Ranking nanobody variants against a THAP4-like protein

The target is a THAP4-like heme-binding beta-barrel domain-containing protein from Comamonadaceae: MDADQLAVAVPGLKRVARPARLAGGLAGLWRGDAVDVAGQHFEPTFFVAGGQLRRVEYAAVTTAADDHGTAAFAALLDWGRRAWGRERLVRDVGSLQASEIASWTVADDLDVYLQRAQTPREASVRLVYKLRQLKDGSEL

The starting binder is a nanobody, numbered sequentially rather than by an antibody scheme: QLQLVESGGGLVQAGGSMRLSCAASGSVNFVASGWHRQAPGKQRELVAAIGRSSTNYDDSVKGRFTISRDNTKNTVYLQMNSLKVEDTAVYYCARWGLLRLPQPYWGQGTQVTVSS

The two are predicted to dock like this:
């Protein structure tokens, strides 16, 4: 789906004034209405590269400070196992920061990531849907 | 308006076979499709999923169930072979649209009953 089709197709889609930029030419051009998943409230950002939707990030609107999102991550992991099956889980625990990433390869053109990240000052929980078109190599 | 229509369920003897179908009546670009099932007293759980060129199966059905699709009919299928009493459940088609990734479209459900 191209960027113009996306703007028409999703009700409540709002253009972001200063889009976040990610590797691979990704620009977070639109913000959508919040959604609830497994008891967590998310705000979606739609990322476009080369005129095509490539990534959607669902950022948790609030992340509990007392457990740094650990309970939310566990609930979402259980939800993801029911939705997509067995995950690949990676944990990275440093002295000042920690992260957990659960991932699923649902199809050759769809990866799903559940991420929790923590620093001394803040924590975040995120669902990320990565849309690939790998057949002709034109999606960078 | 998108509608998913499931068909093919019913009663079958253990060891038998059955094919479920899920046809979409709208014009939506699906990035993935799948079948979930809900046994009495249990939560709805993934059985099989299919994308453009890959499939995933729950371990309990590997080698017995096959998911496939026919894009010309906008339909996904679940071929169920060597059925067991434990496969008794309501089976739900799930189809993931690009714009509703966390919230798939669900079929109405079709009962599959495997008798011994």
């Amino acid at each position: 789906m191209d960027a113009d089709q996306l703007a028409v197709a999703v009700p409540g889609l709002k253009r972001v004034a200063r889009p976040a930029r990610l590797a691979g030419g990704l620009a977070g051009l639109w913000r959508g209405d919040a959604v609830d998943v497994a008891g967590q409230h998310f705000e979606p950002t739609f990322f476009v590269a080369g005129g095509q939707l490539r990534r959607v990030e669902y950022a948790a609107v609030t992340t509990a400070a007392d457990d740094h999102g650990t309970a939310a991550f566990a609930a979402l992991l259980d939800w993801g196992r029911r939705a997509w099956g067995r995950e690949r889980l990676v944990r990275d625990v440093g002295s000042l920061q920690a992260s957990e990433i659960a991932s699923w390869t649902v199809a050759d053109d769809l990866d799903v990531y559940l991420q929790r990240a923590q620093t001394p000052r803040e924590a975040s929980v995120r669902l990320v849907y990565k849309l690939r078109q790998l057949k002709d190599g034109s999606e960078l | 308006q998108l509608q998913l229509v499931e068909s093919g369920g019913g009663l079958v003897q253990a060891g038998g076979s059955m094919r479920l179908s899920c046809a979409a009546s709208g014009s939506v670009n699906f990035v993935a499709s799948g079948w979930h099932r809900q046994a009495p007293g249990k939560q709805r759980e993934l059985v099989a999923a299919i994308g453009r060129s890959s499939t995933n199966y729950d371990d309990s059905v590997k080698g017995r169930f096959t998911i496939s699709r026919d894009n010309t009919k906008n339909t996904v299928y679940l071929q169920m072979n060597s059925l067991k009493v434990e496969d008794t459940a309501v089976y739900y088609c799930a189809r993931w649209g690009l714009l509703r990734l966390p919230q798939p479209y669900w079929g109405q459900g079709t009962q599959v009953t495997v008798s011994s």

The site spans helices, strands and loops. The binder's CDR3 lies against a largely hydrophobic surface that includes target M1, L6, L53, Y58, Y129 and L131. CDR2 meets the acidic target loop at D108 and D109, while binder L46 and W96 rest against target W84, on a helix. All structures and outcomes here are computed, and none has been measured. Each trial edits the current lead, which at first is the starting binder.

1. G51L+L98F ranks worse than the start. Binder G51, in CDR2, originally grazes target A107, and L98, in CDR3, sits among target M1, L53 and L131. The variant cannot be placed reliably, so its contacts are unknown. Added bulk at either position may be responsible.

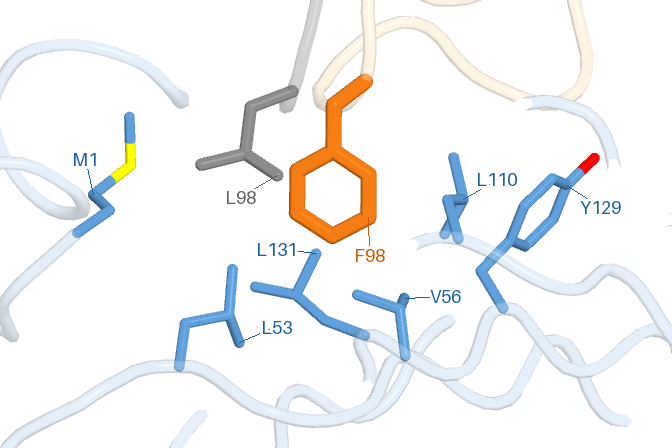
L98F near target M1, L53 and L131, with the old side chain gray, the new one orange and target residues blue. These views use one predicted model apiece and draw its polar contacts as dashes; the text counts only contacts that most of the models share.

2. S54D is predicted to diminish binding. The CDR2 serine hydrogen-bonds to the backbone of target D108, and no dependable pose emerges with aspartate. A carboxylate cannot donate a hydrogen bond as a hydroxyl can, and this acidic loop would probably repel it.

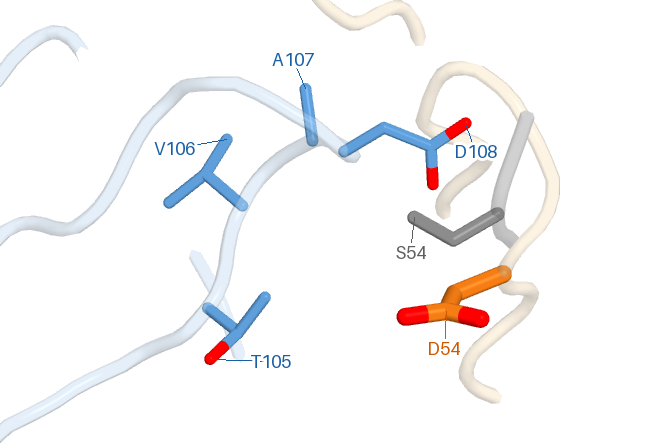
S54D beside target A107 and D108.

3. V31A+L98F comes out behind in the prediction, leaving the start as the current lead. Binder V31, in CDR1, lightly touches target D109 and L110, but the variant's placement is uncertain. Its shared edit with trial 1 casts suspicion on L98F, although neither trial isolates it.

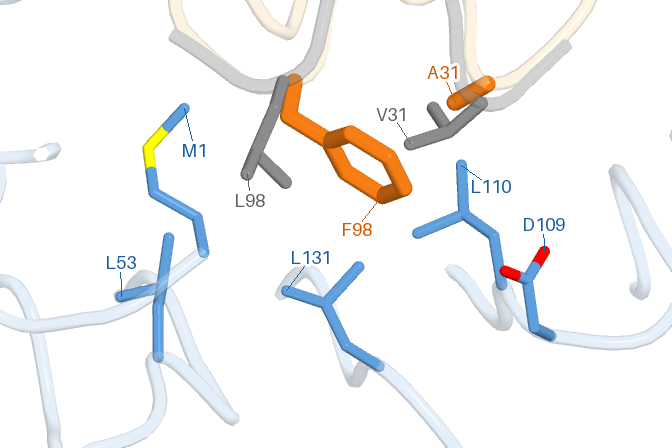
V31A+L98F with target M1, L53, D109, L110 and L131.

4. L99D+Q103N ranks far better and becomes the current lead. In CDR3, L99 lies against target L6, A9 and V10, whereas D99 only skims the latter two. N103 turns a glancing contact into a hydrogen bond with the backbone of target D36. At target D109, binder S54 gains a hydrogen bond and R52 loses its packing. Position 99 may suit a polar group that can face water, but either edit could account for the gain.

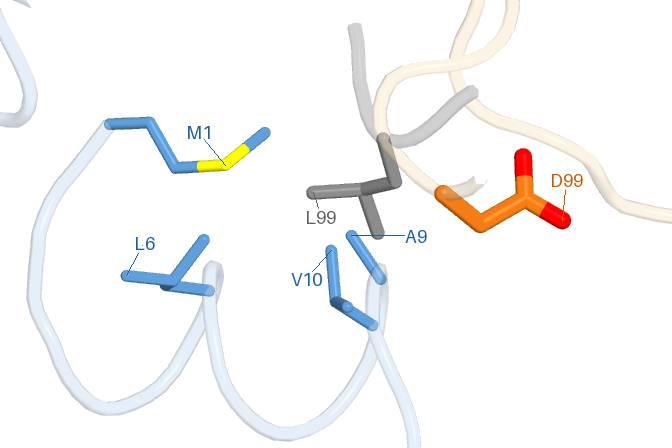
L99D near target L6, A9 and V10.

5. L98W+P102W is predicted to diminish binding sharply. W98 keeps target M1 and L53 but exchanges L6 and V10 for L131. Binder P102 nestles among target V37, Y58, W79 and Y129, while W102 leaves Y58 and reaches target L76 and L127. Both hydrogen bonds gained in trial 4 disappear, suggesting that the large rings fit only at their neighbors' expense.

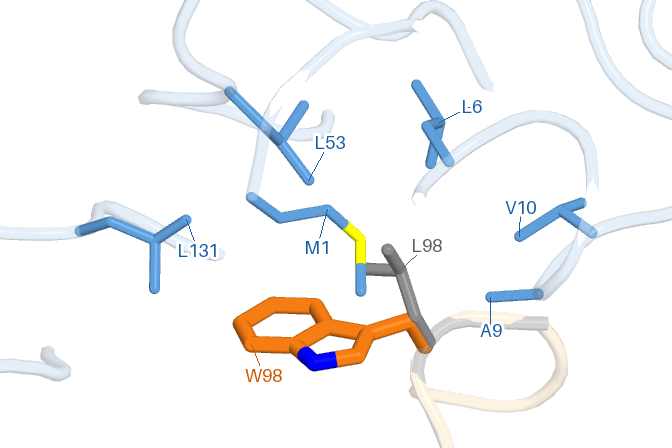
L98W among target M1, L6, V10, L53 and L131.

6. G97S+D99L ranks worse than the current lead. Binder position 97 makes no lasting target contact as either residue. The restored leucine meets target M1, A9 and V10, but the pose shifts and the same two hydrogen bonds are lost. More hydrophobic contact at one spot need not improve the whole interface.

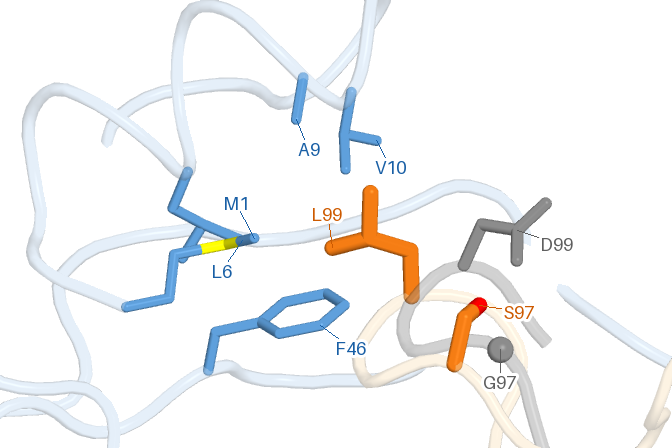
G97S+D99L with target M1, A9 and V10.

7. V31I+G51A comes out ahead in the prediction, and both edits are carried forward. Where V31 only brushes target L110, I31 packs against L110, Y129 and L131. A51, like the glycine, makes only light contact around target A107. Binder P102 adds target V35 and L127, plus a backbone hydrogen bond to Y129. Isoleucine's extra carbon plausibly fills a hydrophobic gap, though the two edits are not tested apart.

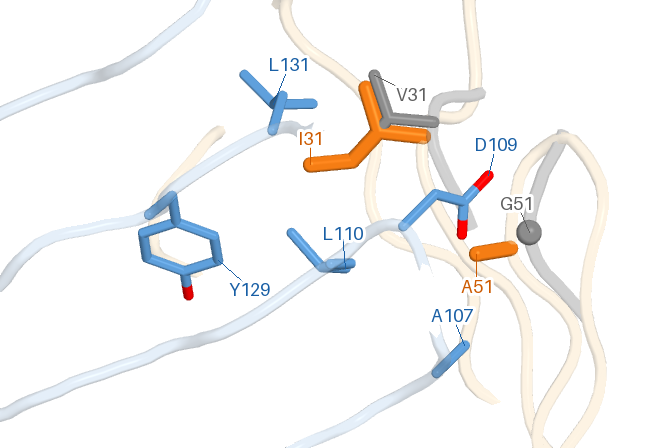
V31I+G51A with target A107, L110, Y129 and L131.

8. A32N+D99L ranks far worse. Binder A32 just reaches target L110, whereas N32 hydrogen-bonds to the backbone of target V106. L99 again meets target M1, A9 and V10, and again the binder shifts. Its H36 and S54 lose bonds to the target backbone at A83 and D108, respectively. The repeat hints that leucine at 99 favors a poorer pose, but A32N may contribute.

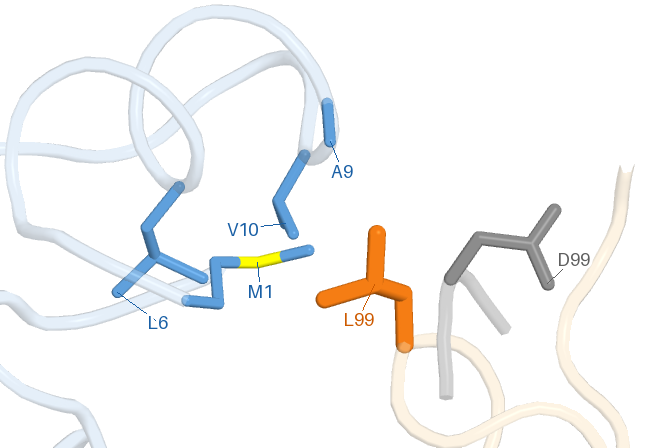
D99L near target M1, A9 and V10, with the old binder laid onto the new pose.

9. N103Q ranks about level with the current lead, so N103 stays. The longer amide trades the bond to the backbone of target D36 for packing and a hydrogen bond with target W79. Either amide seems able to find a partner. This points toward L99D as the larger contributor in trial 4, although the surrounding sequence has since changed.

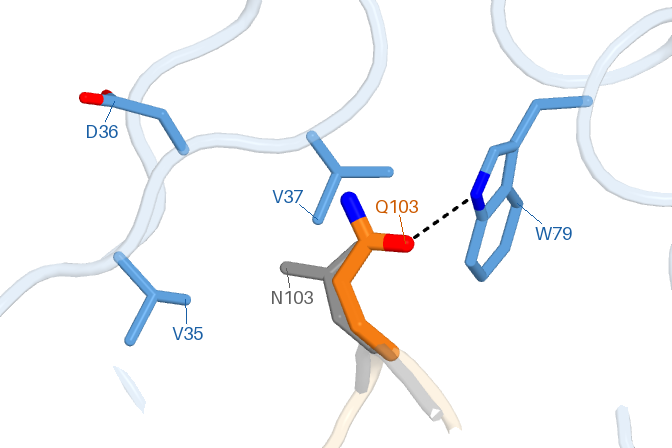
N103Q near target D36 and W79.

10. L101Y is predicted to diminish binding greatly. Binder L101 rests against target Y129 while its backbone hydrogen-bonds to target Y58. With tyrosine, the prediction settles on no trustworthy arrangement. The space beside these target rings may be too tight for a larger, more rigid side chain.

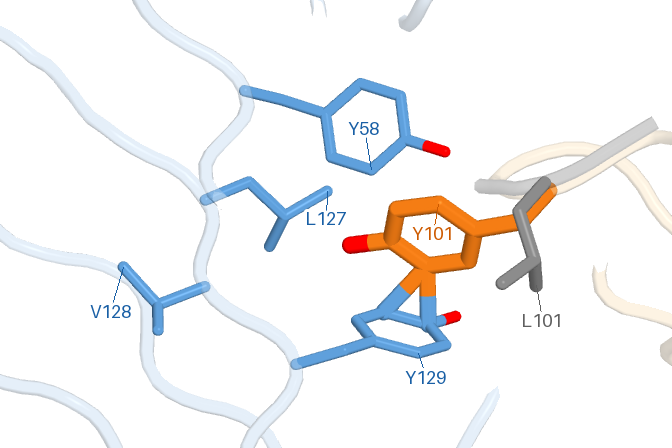
L101Y beside target Y58 and Y129.

11. A51N comes out behind in the prediction. The alanine lightly touches target A107, D109 and L110, whereas asparagine presses against A107 and hydrogen-bonds to D109. These added contacts do not explain the loss. One possibility is that removing water from the amide costs more than the bond returns.

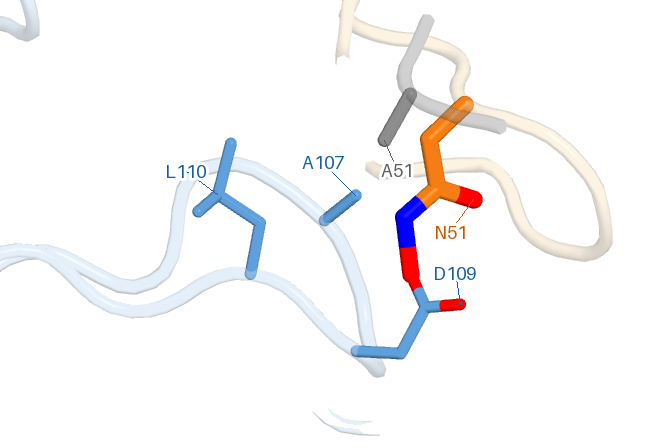
A51N with target A107, D109 and L110.

12. N29D is predicted to boost binding and joins the current lead. This CDR1 position lies against target M1 both before and after, and elsewhere binder W96 gains contact with target Y129. Since the edit changes charge while preserving shape, an electrostatic effect is plausible, but the local contacts offer no clear explanation.

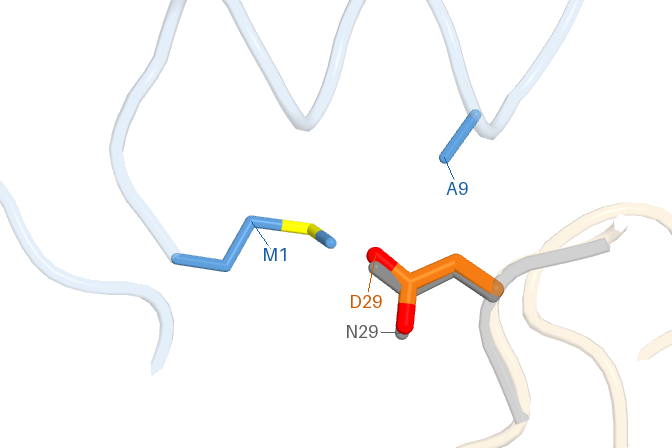
N29D near target M1 and A9.

13. W96L+P102L falls far behind in the prediction. L96 retains the tryptophan's partners, target W84 and Y129. L102 gives up target V37 and Y129, and its backbone hydrogen bond moves to target W79. Binder L101 and N103 also lose their bonds to target Y58 and D36. Proline may hold CDR3 in a suitable shape, although losing the broad ring at 96 could matter too.

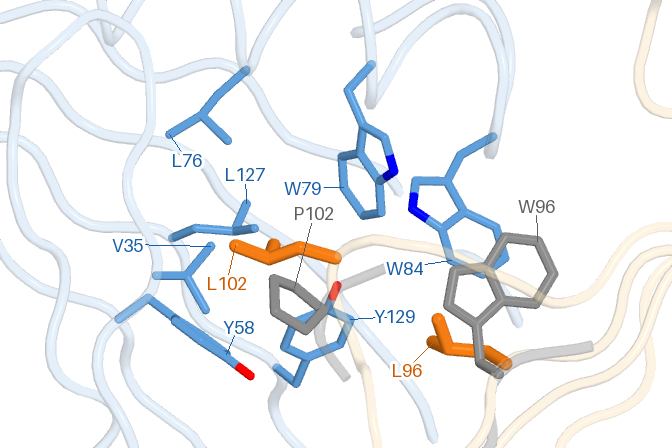
W96L+P102L with target Y58, W79, W84 and Y129.

14. S54Y ranks far worse. In the current lead, S54 hydrogen-bonds to the backbone of target D108 and D109 and to the D109 side chain. Tyrosine instead lies across those residues and target L134, bonding to target D136. Neighboring binder S53 also loses its bonds to D109. The ring apparently carries the hydroxyl too far out to sustain this compact network.

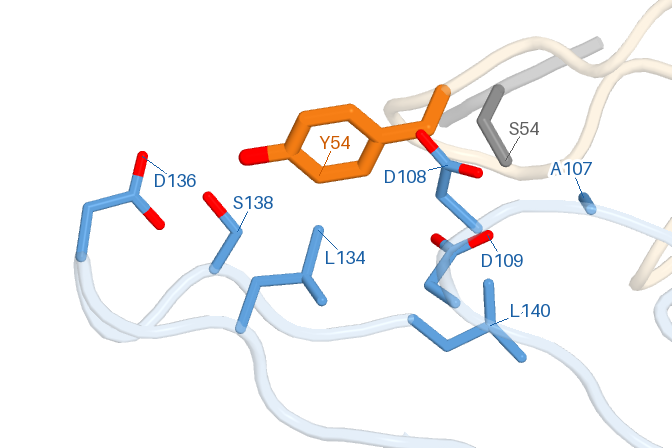
S54Y with target D108, D109, L134 and D136.

15. D99K+L101W is predicted to diminish binding substantially. Beforehand, binder D99 grazes target A9 and P11, and L101 engages target Y58 and Y129. The variant has no reliable pose to compare. Trial 10 makes a large ring at 101 suspect, but the charge reversal at 99 may also hurt.

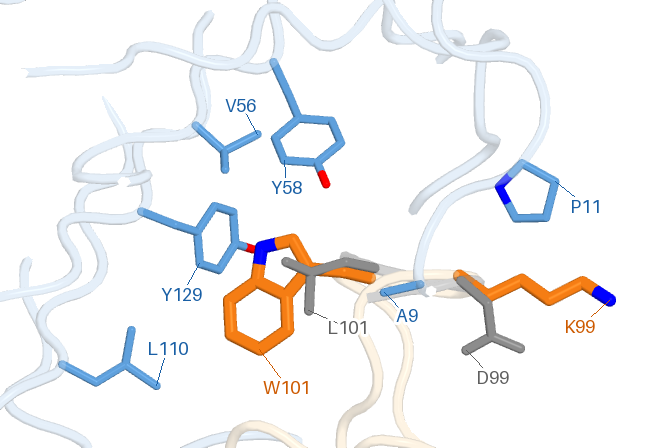
D99K+L101W with target A9, P11, Y58 and Y129.

16. A49V ranks better and is kept. In CDR2, alanine scarcely reaches target V106, while valine sits against this strand residue. Binder N56 loses its bond to the backbone of target T105, and W96 loses contact with target Y129. The closer hydrophobic fit appears to outweigh those losses.

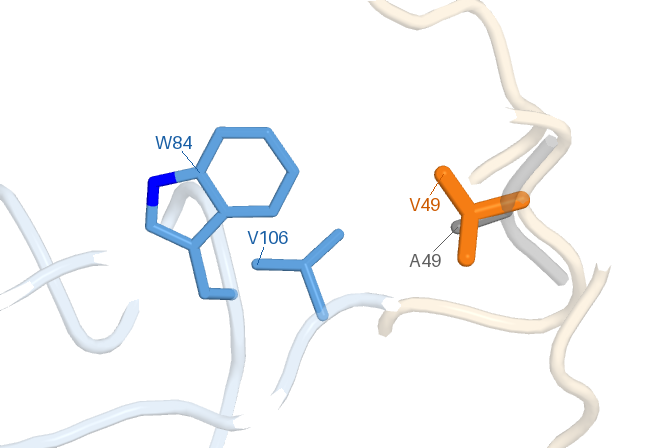
A49V near target W84 and V106.

The best design overall carries N29D+V31I+A49V+G51A+L99D+Q103N, ranks far better than the start and has a confidently predicted interface: QLQLVESGGGLVQAGGSMRLSCAASGSVDFIASGWHRQAPGKQRELVAVIARSSTNYDDSVKGRFTISRDNTKNTVYLQMNSLKVEDTAVYYCARWGLDRLPNPYWGQGTQVTVSS

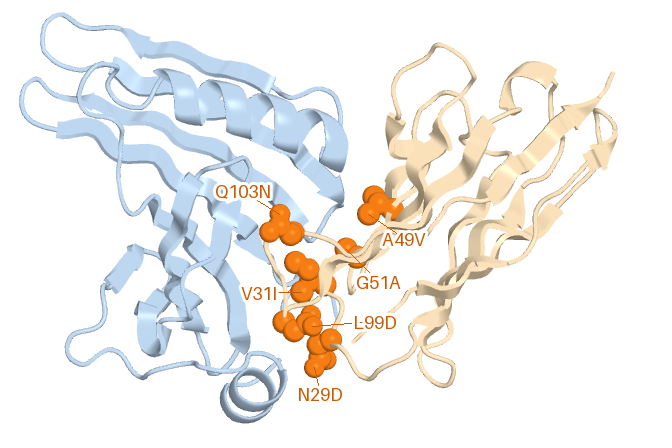
The whole final complex, with the target pale blue, the binder pale orange and side chains that differ from the start as orange spheres.

Against this target, the predictions favor moderately sized nonpolar side chains on the hydrophobic strands. Binder L98, L101 and P102 cover the surface around target L53, Y58 and Y129, I31 reaches target L110 and L131, and V49 meets target V106. Binder L46 and W96 cover target W84. At the acidic target loop, the preference is for small residues, with serine at binder position 54 to hydrogen-bond with target D108 and D109, and a compact side chain such as alanine at 51. Aspartate is favored at binder position 29 and probably at 99, while 103 accepts either amide.

The predictions argue against aspartate or tyrosine at binder position 54, asparagine at 51 and tyrosine at 101. On the weaker evidence of paired edits, they also disfavor aromatic rings at 98, tryptophan at 101, leucine at 99 and replacing P102 with a larger residue. Modest additions that fill a gap tend to fare better here than bulky ones that gain contacts while disturbing nearby hydrogen bonds.